Designing a minibinder for a cupin domain

How does a small protein hold on to a β-sheet? A strand at the sheet's edge offers backbone groups that need hydrogen-bond partners, while the face mixes greasy side chains with polar ones. A binder has to suit both at once. Here the target is a cupin type-2 domain-containing protein from Acidobacteriota, and the binder has 68 residues. All the structures and binding outcomes that follow come from computation, and none is an experimental measurement.

Target sequence: MRREGHWLKDGRISETLVKYSDFRIVLILMQAGTLMQEHKADARISIHGLSGRLMVQLPEKTVELSAGDLLVLEKCLPHDVKAVEDSAFLLSISWPHGDGQEA

Starting binder: SVRLYFLFNFGSGSITARDNARMLSIDYDAARRAGFSPAVVRLIARERRRYARLVREGKDRRFRVIVV

Computed backbone of the complex, before any changes:
């Protein structure tokens, strides 16, 4: 893995690929067993599994997201992501009302 | 930074192996220069090849699009 960014102390590496005031795409790699806790965001979010397997914990259910699957979350939905195995995914974030803090 | 090229339509509740291959079609030399390890680059390339193989074999299967 990378020198400084390899499996950060919480077992995660991220790289922002696209960044606009109202839209962001982030590539995320997670070691098996890693948990990423996310506060609800005033944004629409999608999670596209690239490799491995994720368990996405939502208020009413847990979704298992396998490589190739796409999960789209409604605005303001809190979620936790747990990597069941070493995993990679794309996280897309959109602020539908333009409230993503324009520079 | 790593450039991603993808184009997809979610109206059917699924995405295809072709869509997945498109999403993983990155400039691999640029990714290595941006500091991704060779192992990460190989992992992304391996997954893209897997989806591309499905398309070539006429097995352009569907994967789930889950909206919650």
């Amino acid at each position: 893995m990378r020198r400084e960014g390899h499996w950060l102390k919480d077992g995660r590496i991220s790289e922002t690929l696209v960044k606009y005031s109202d839209f962001r795409i982030v590539l995320i790699l997670m070691q098996a067993g890693t948990l990423m806790q996310e506060h609800k965001a005033d944004a629409r979010i999608s999670i596209h599994g690239l490799s491995g397997r994720l368990m996405v914990q939502l208020p009413e259910k847990t979704v298992e997201l396998s490589a190739g699957d796409l999960l789209v979350l409604e605005k303001c939905l809190p979620h936790d992501v747990k990597a069941v195995e070493d995993s990679a995914f794309l996280l897309s974030i959109s602020w539908p009302h333009g409230d993503g803090q324009e520079a | 930074s790593v450039r991603l090229y993808f184009l997809f339509n979610f109206g059917s509740g699924s995405i295809t192996a072709r869509d997945n291959a498109r999403m993983l079609s990155i400039d691999y030399d640029a990714a290595r220069r941006a500091g991704f390890s060779p192992a990460v680059v190989r992992l992304i390339a391996r997954e893209r090849r897997r989806y591309a193989r499905l398309v070539r074999e006429g097995k352009d299967r569907r994967f789930r699009v889950i909206v919650v």

At the outset, the binder's C-terminal strand pairs with the target's backbone at Asp69, Leu70 and Val72, and its helices lie against target residues including Leu17, Ile25, His48 and Leu50. Each step mutates the working design, the best binder so far, and is compared with it.

What happens with I15K + I66M? Predicted affinity decreases, and the variant has no reliable placement on the target. Binder Ile15, in the first strand, only grazes target His48, Gly68 and Leu70, while Ile66, in the C-terminal strand, pairs with the target's backbone and rests on its Leu71. Both mutations remove a branched side chain suited to strands, and one adds charge, so either could be responsible. Neither is kept.

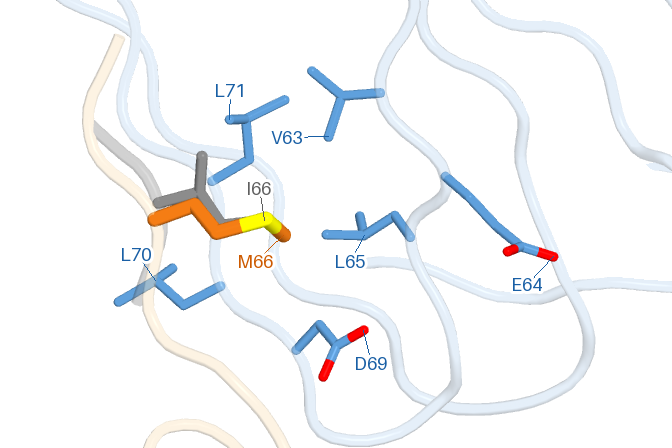
I66M near target Asp69, Leu70 and Leu71, with the old side chain gray, the new one orange and target residues blue. These views use one predicted model apiece and draw its polar contacts as dashes; a bond that most other predictions lack is treated as absent in the text.

How does L24E + R64F fare? Predicted affinity decreases, with no dependable pose. Binder Leu24, in the second helix, lies against target Leu50, where a carboxylate would plausibly be unwelcome. Binder Arg64, in the C-terminal strand, forms a salt bridge with target Asp69, which phenylalanine cannot do. The starting binder remains the working design.

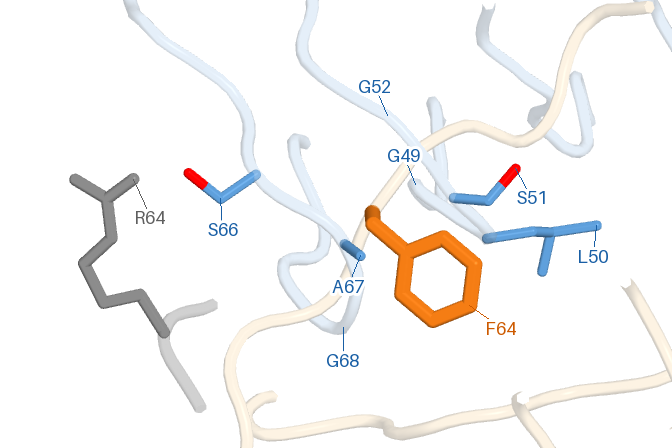
R64F near target Ser66, Ala67 and Gly68, with the variant laid onto the earlier pose.

And V2L + F10M? Predicted affinity increases, and both mutations are carried forward. Yet Leu2, in the binder's first helix, has no steady contact, and loop residue Met10 merely brushes the target Leu70 that Phe10 packed against. The gains lie nearby: binder Arg3, Leu4 and Leu7 now meet target Ile25, Phe23 and Leu70 respectively, while binder Phe6 leaves Ile25. The benefit may come from reseating this helix.

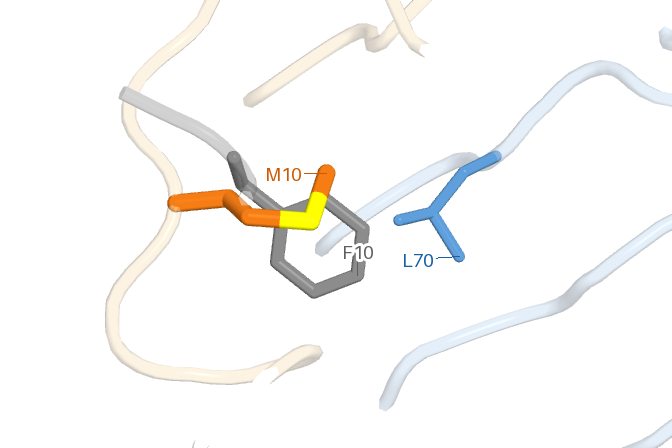
F10M beside target Leu70.

What follows from R3K + D27S + F63H? Predicted affinity decreases, and the complex is too uncertain to read. In the working design, binder Arg3 rests on target Ile25, Asp27 in the second helix on target Leu90, and Phe63 in the C-terminal strand on target Gly68. The replacements may supply less packing surface, but their effects cannot be separated. All are dropped.

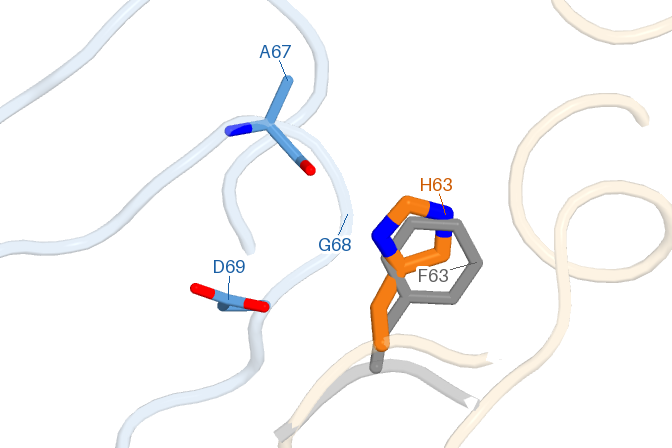
F63H near target Ala67, Gly68 and Asp69.

Suppose the C-terminal strand takes F63W + R64Q + V68F? Predicted affinity decreases sharply, leaving no trustworthy pose. Glutamine removes the charge that pairs with target Asp69. Tryptophan enlarges the ring over target Gly68, and phenylalanine may crowd the space that binder Val68 occupies among target Leu58, Lys61, Leu71 and Leu73. The working design stands.

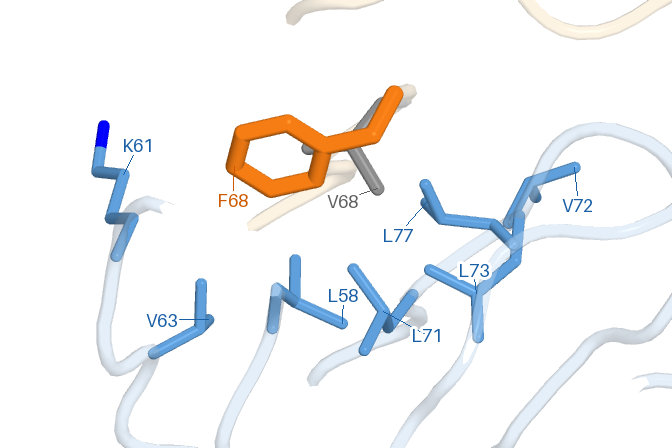
V68F among target Leu58, Lys61, Leu71 and Leu73.

What about L43A + V68A? Again predicted affinity decreases, and no clear binding arrangement emerges. Binder Leu43, in the third helix, covers target Leu27, and Val68 sits in the hydrophobic patch just described. Alanine probably leaves both surfaces less well covered. The pair is discarded.

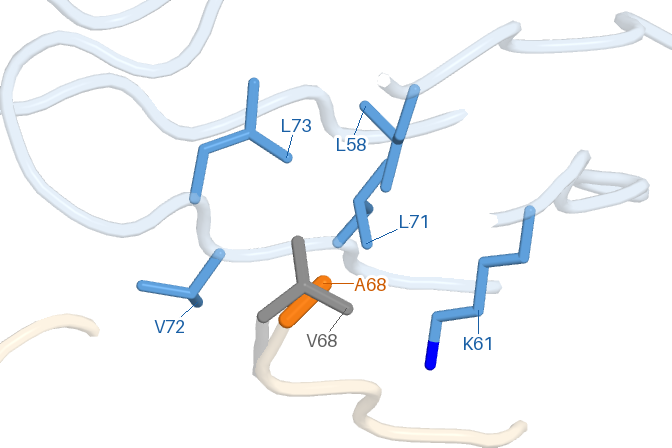
V68A among target Leu58, Lys61, Leu71 and Leu73.

What does L7R + P38R + R64K do? Predicted affinity is essentially unchanged. Binder Leu7 gives up its contact with target Leu70, and Pro38, in the third helix, its contact with target Arg3; neither new arginine finds a steady partner. Binder Lys64, however, reproduces the interactions of Arg64, including the salt bridge to target Asp69. Set beside the phenylalanine and glutamine variants, this suggests that positive charge is what suits the position. Nothing is carried forward.

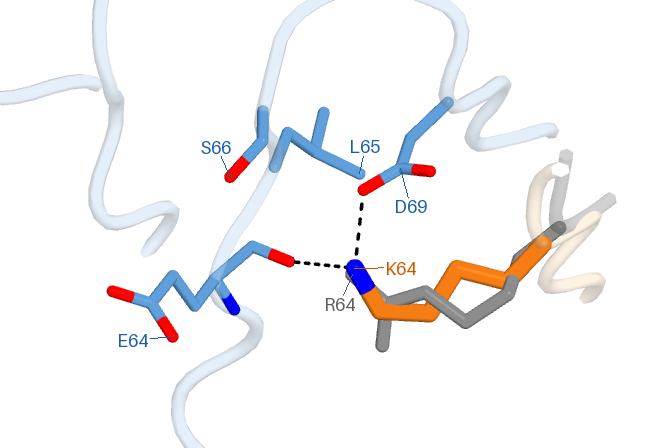
R64K with target Glu64, Leu65, Ser66 and Asp69.

Where does D27V + A34Q, both in the second helix, take the design? Predicted affinity increases greatly, and the binder shifts on the target. Binder Asp27 held a charge against target Leu90, whereas Val27 lays a hydrocarbon side chain on both Leu90 and Leu17. Binder Ala34 had no lasting contact, but Gln34 packs against target Leu17 and hydrogen-bonds to its backbone. Both changes plausibly help, and the first helix also rearranges its contacts. This becomes the working design.

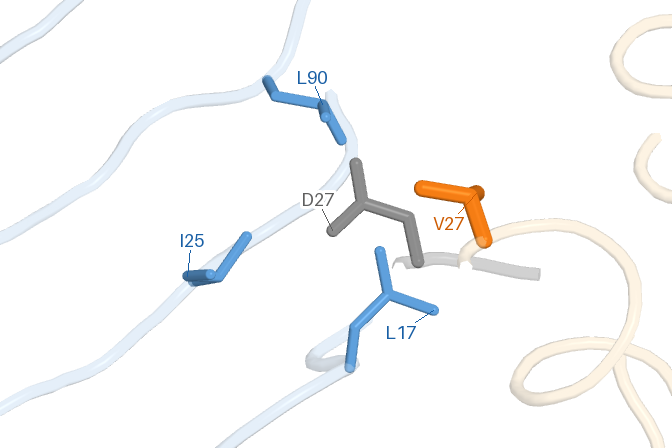
D27V with target Leu17, Ile25 and Leu90.

How does the same helix respond to N20R + L24E + A30Y? There is a large decrease in predicted affinity, and the pose can no longer be trusted. Binder Asn20 hydrogen-bonds to target His48 and the backbone of Gly68, a short-range arrangement that arginine may be unable to copy. Glu24 again brings charge toward target Leu50, and Tyr30 adds bulk where alanine just reached target Leu17. None is retained.

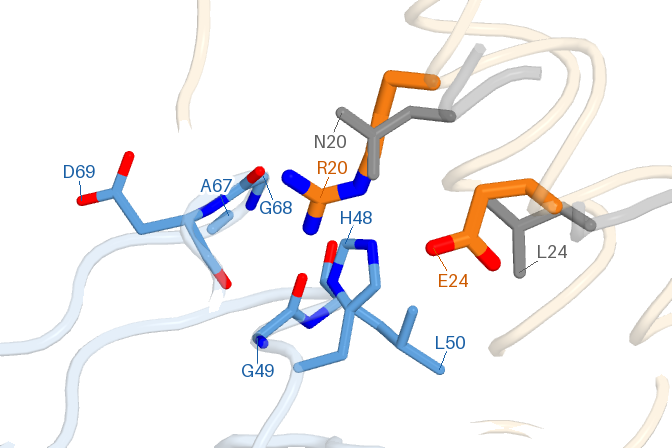
N20R + L24E near target His48, Leu50 and Gly68, with the variant laid onto the earlier pose.

What comes of R3L + F36A + V40A? Predicted affinity increases markedly, the pose shifts again, and all three mutations join the working design. Binder Leu3 trades arginine's salt bridge with target Asp22 for hydrophobic packing on Phe23 and Ile25. In the binder's loop, Phe36 touched target Glu15, Leu17 and Leu27, while Ala36 keeps only Leu17; position 40, in the third helix, makes only faint contact before and after.

Why might smaller side chains help? They may let the binder settle differently, for its Phe8 now gains contacts with target Arg44, Ser46 and Val72. Still, no one mutation can claim the gain.

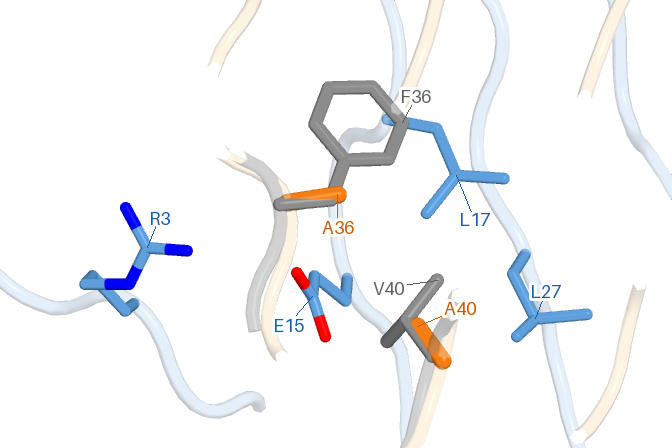
F36A + V40A near target Glu15, Leu17 and Leu27, with the old binder laid onto the new pose.

Does I44L + F63Y make a difference? Predicted affinity stays about level. In the binder's third helix, Leu44 packs on target Leu17 as isoleucine did, and Tyr63 covers target Ala67 and Gly68 as phenylalanine did. A few contacts lapse elsewhere, including that of binder Leu24 with target Leu50, without evident cost. The working design is unchanged.

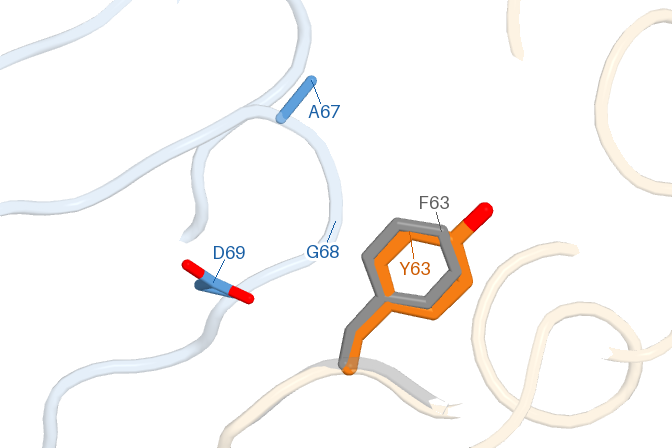
F63Y beside target Ala67, Gly68 and Asp69.

And F8Q + I44L + E47N? Little happens to predicted affinity. Binder Phe8, in the first helix, spans target Arg44, Ile45, Ser46, Val72 and Ser94. Gln8 touches less, but stays on Arg44 and hydrogen-bonds to Ser94, perhaps a fair exchange on this partly polar surface. In the third helix, Leu44 adds target Leu90 to its contacts, and Asn47 rests on target Leu50 as glutamate did. These mutations are not adopted.

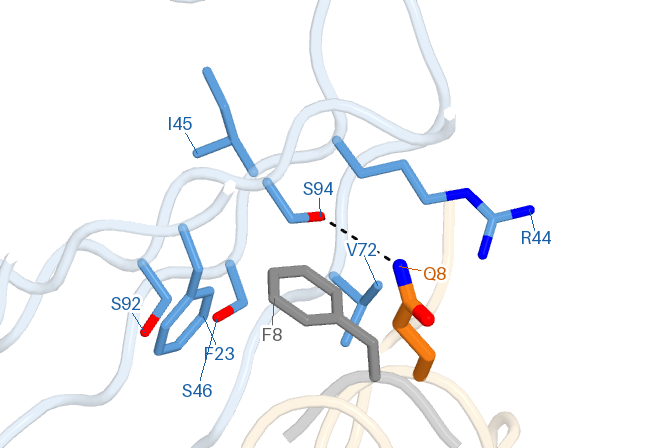
F8Q near target Arg44, Ser46, Val72 and Ser94.

What is the effect of N20Y + A40H + I66S? Predicted affinity decreases, so the variant is set aside. Binder Tyr20 packs more broadly and bonds to the backbone of target Gly49, but loses asparagine's hydrogen bonds to His48 and Gly68. Binder His40 reaches target Leu27 and bonds to Glu15, while binder Ser37 loses a bond to that glutamate. Ser66 maintains strand pairing but no longer packs on target Leu71. The new contacts apparently fail to repay the lost ones.

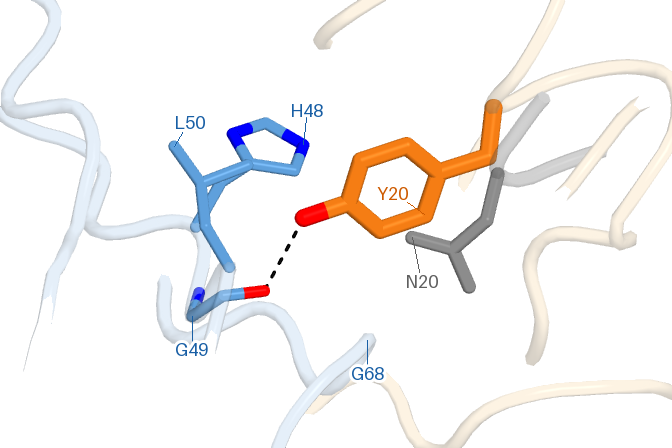
N20Y with target His48, Gly49, Leu50 and Gly68.

How about F6L + F63Y? Predicted affinity barely moves, and the working design stays. Position 6 in the binder's first helix has no steady target contact with either side chain. Tyr63 again lies over target Ala67 and Gly68, suggesting that the added hydroxyl matters little.

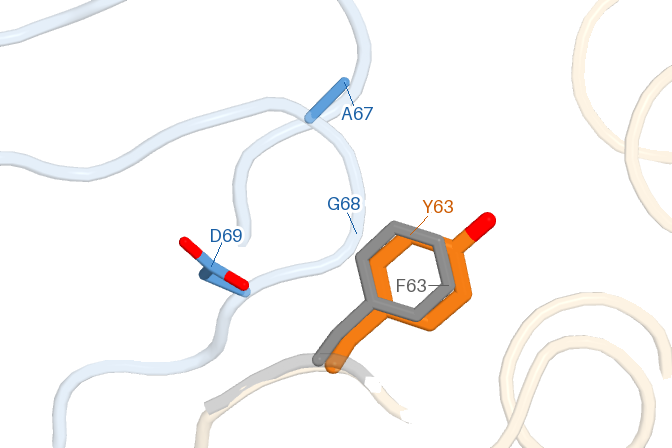
F63Y near target Ala67, Gly68 and Asp69.

What happens under Q34E + Y51N? Predicted affinity decreases. In the working design, binder Gln34 now packs on target Val18 and hydrogen-bonds to the backbone of Lys19. Glutamate, whose side chain cannot donate a hydrogen bond, only skims Leu17 and Val18. Binder Tyr51, in the third helix, bonds to the backbone of target Leu50 and Gly68, whereas the shorter asparagine makes no steady contact. Either loss could explain the result, and both mutations are left behind.

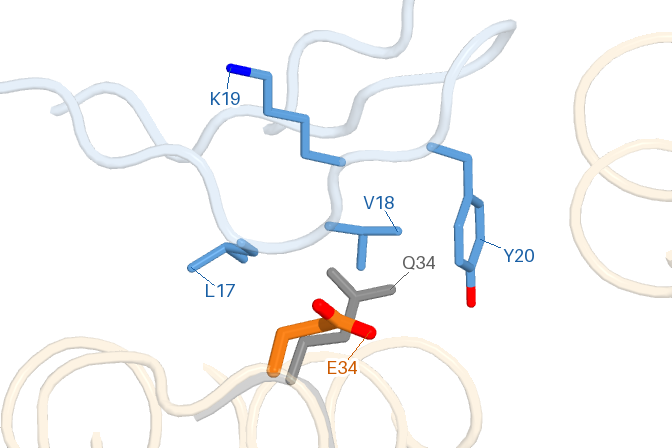
Q34E near target Leu17, Val18, Lys19 and Tyr20.

And what of A36F + A40I + V68A? Predicted affinity decreases steeply, and the variant is not kept. Binder Phe36 and Ile40 both reach target Glu15, but binder Phe8 loses its packing on target Arg44, Ser46 and Val72, the very contacts that appeared when positions 36 and 40 shrank. Ala68 preserves its backbone bonds but loses valine's packing on target Leu58, Lys61 and Leu77. Added bulk at one site and missing bulk at the other may both contribute.

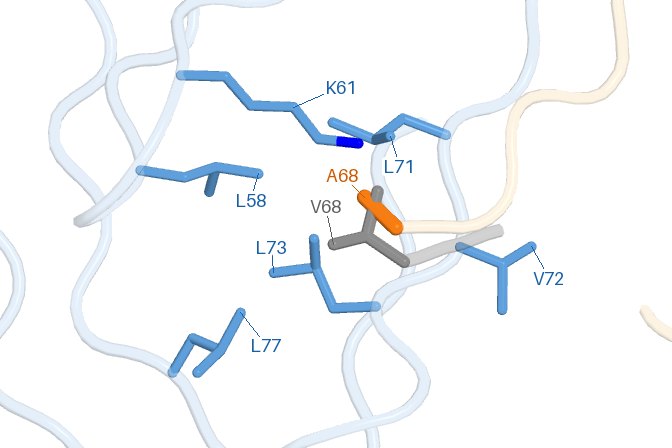
V68A with target Leu58, Lys61, Leu71, Leu73 and Leu77.

The best design overall therefore carries V2L + R3L + F10M + D27V + A34Q + F36A + V40A. Its predicted affinity is far above that of the starting binder, and its interface is modelled with confidence.

Final binder: SLLLYFLFNMGSGSITARDNARMLSIVYDAARRQGASPAAVRLIARERRRYARLVREGKDRRFRVIVV

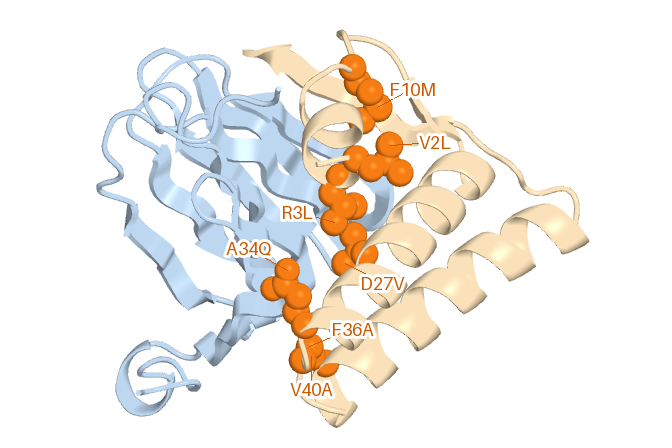
The whole final complex, with the target pale blue, the binder pale orange and side chains that differ from the start as orange spheres.

So what does this target want? Since the mutations came in groups, each preference is an inference. The predictions favor a binder strand, residues 63 to 68, paired with the target's backbone from Asp69 to Glu74. It carries phenylalanine or tyrosine at 63, arginine or lysine at 64 for target Asp69, and branched hydrophobic residues at 66 and 68.

Across the sheet, they favor hydrophobic binder residues at 3, 24, 27, 43 and 44, facing target Phe23, Leu50, Leu90, Leu27 and Leu17 respectively. Binder Asn20, Gln34 and Tyr51 supply hydrogen bonds to the target's backbone, with Asn20 also engaging His48, and position 8 appears to accept phenylalanine or glutamine. The predictions argue against acidic side chains facing the target's leucines, bulk at binder positions 36 and 40, loss of the positive charge at 64, and replacing Val68 with something much larger or smaller.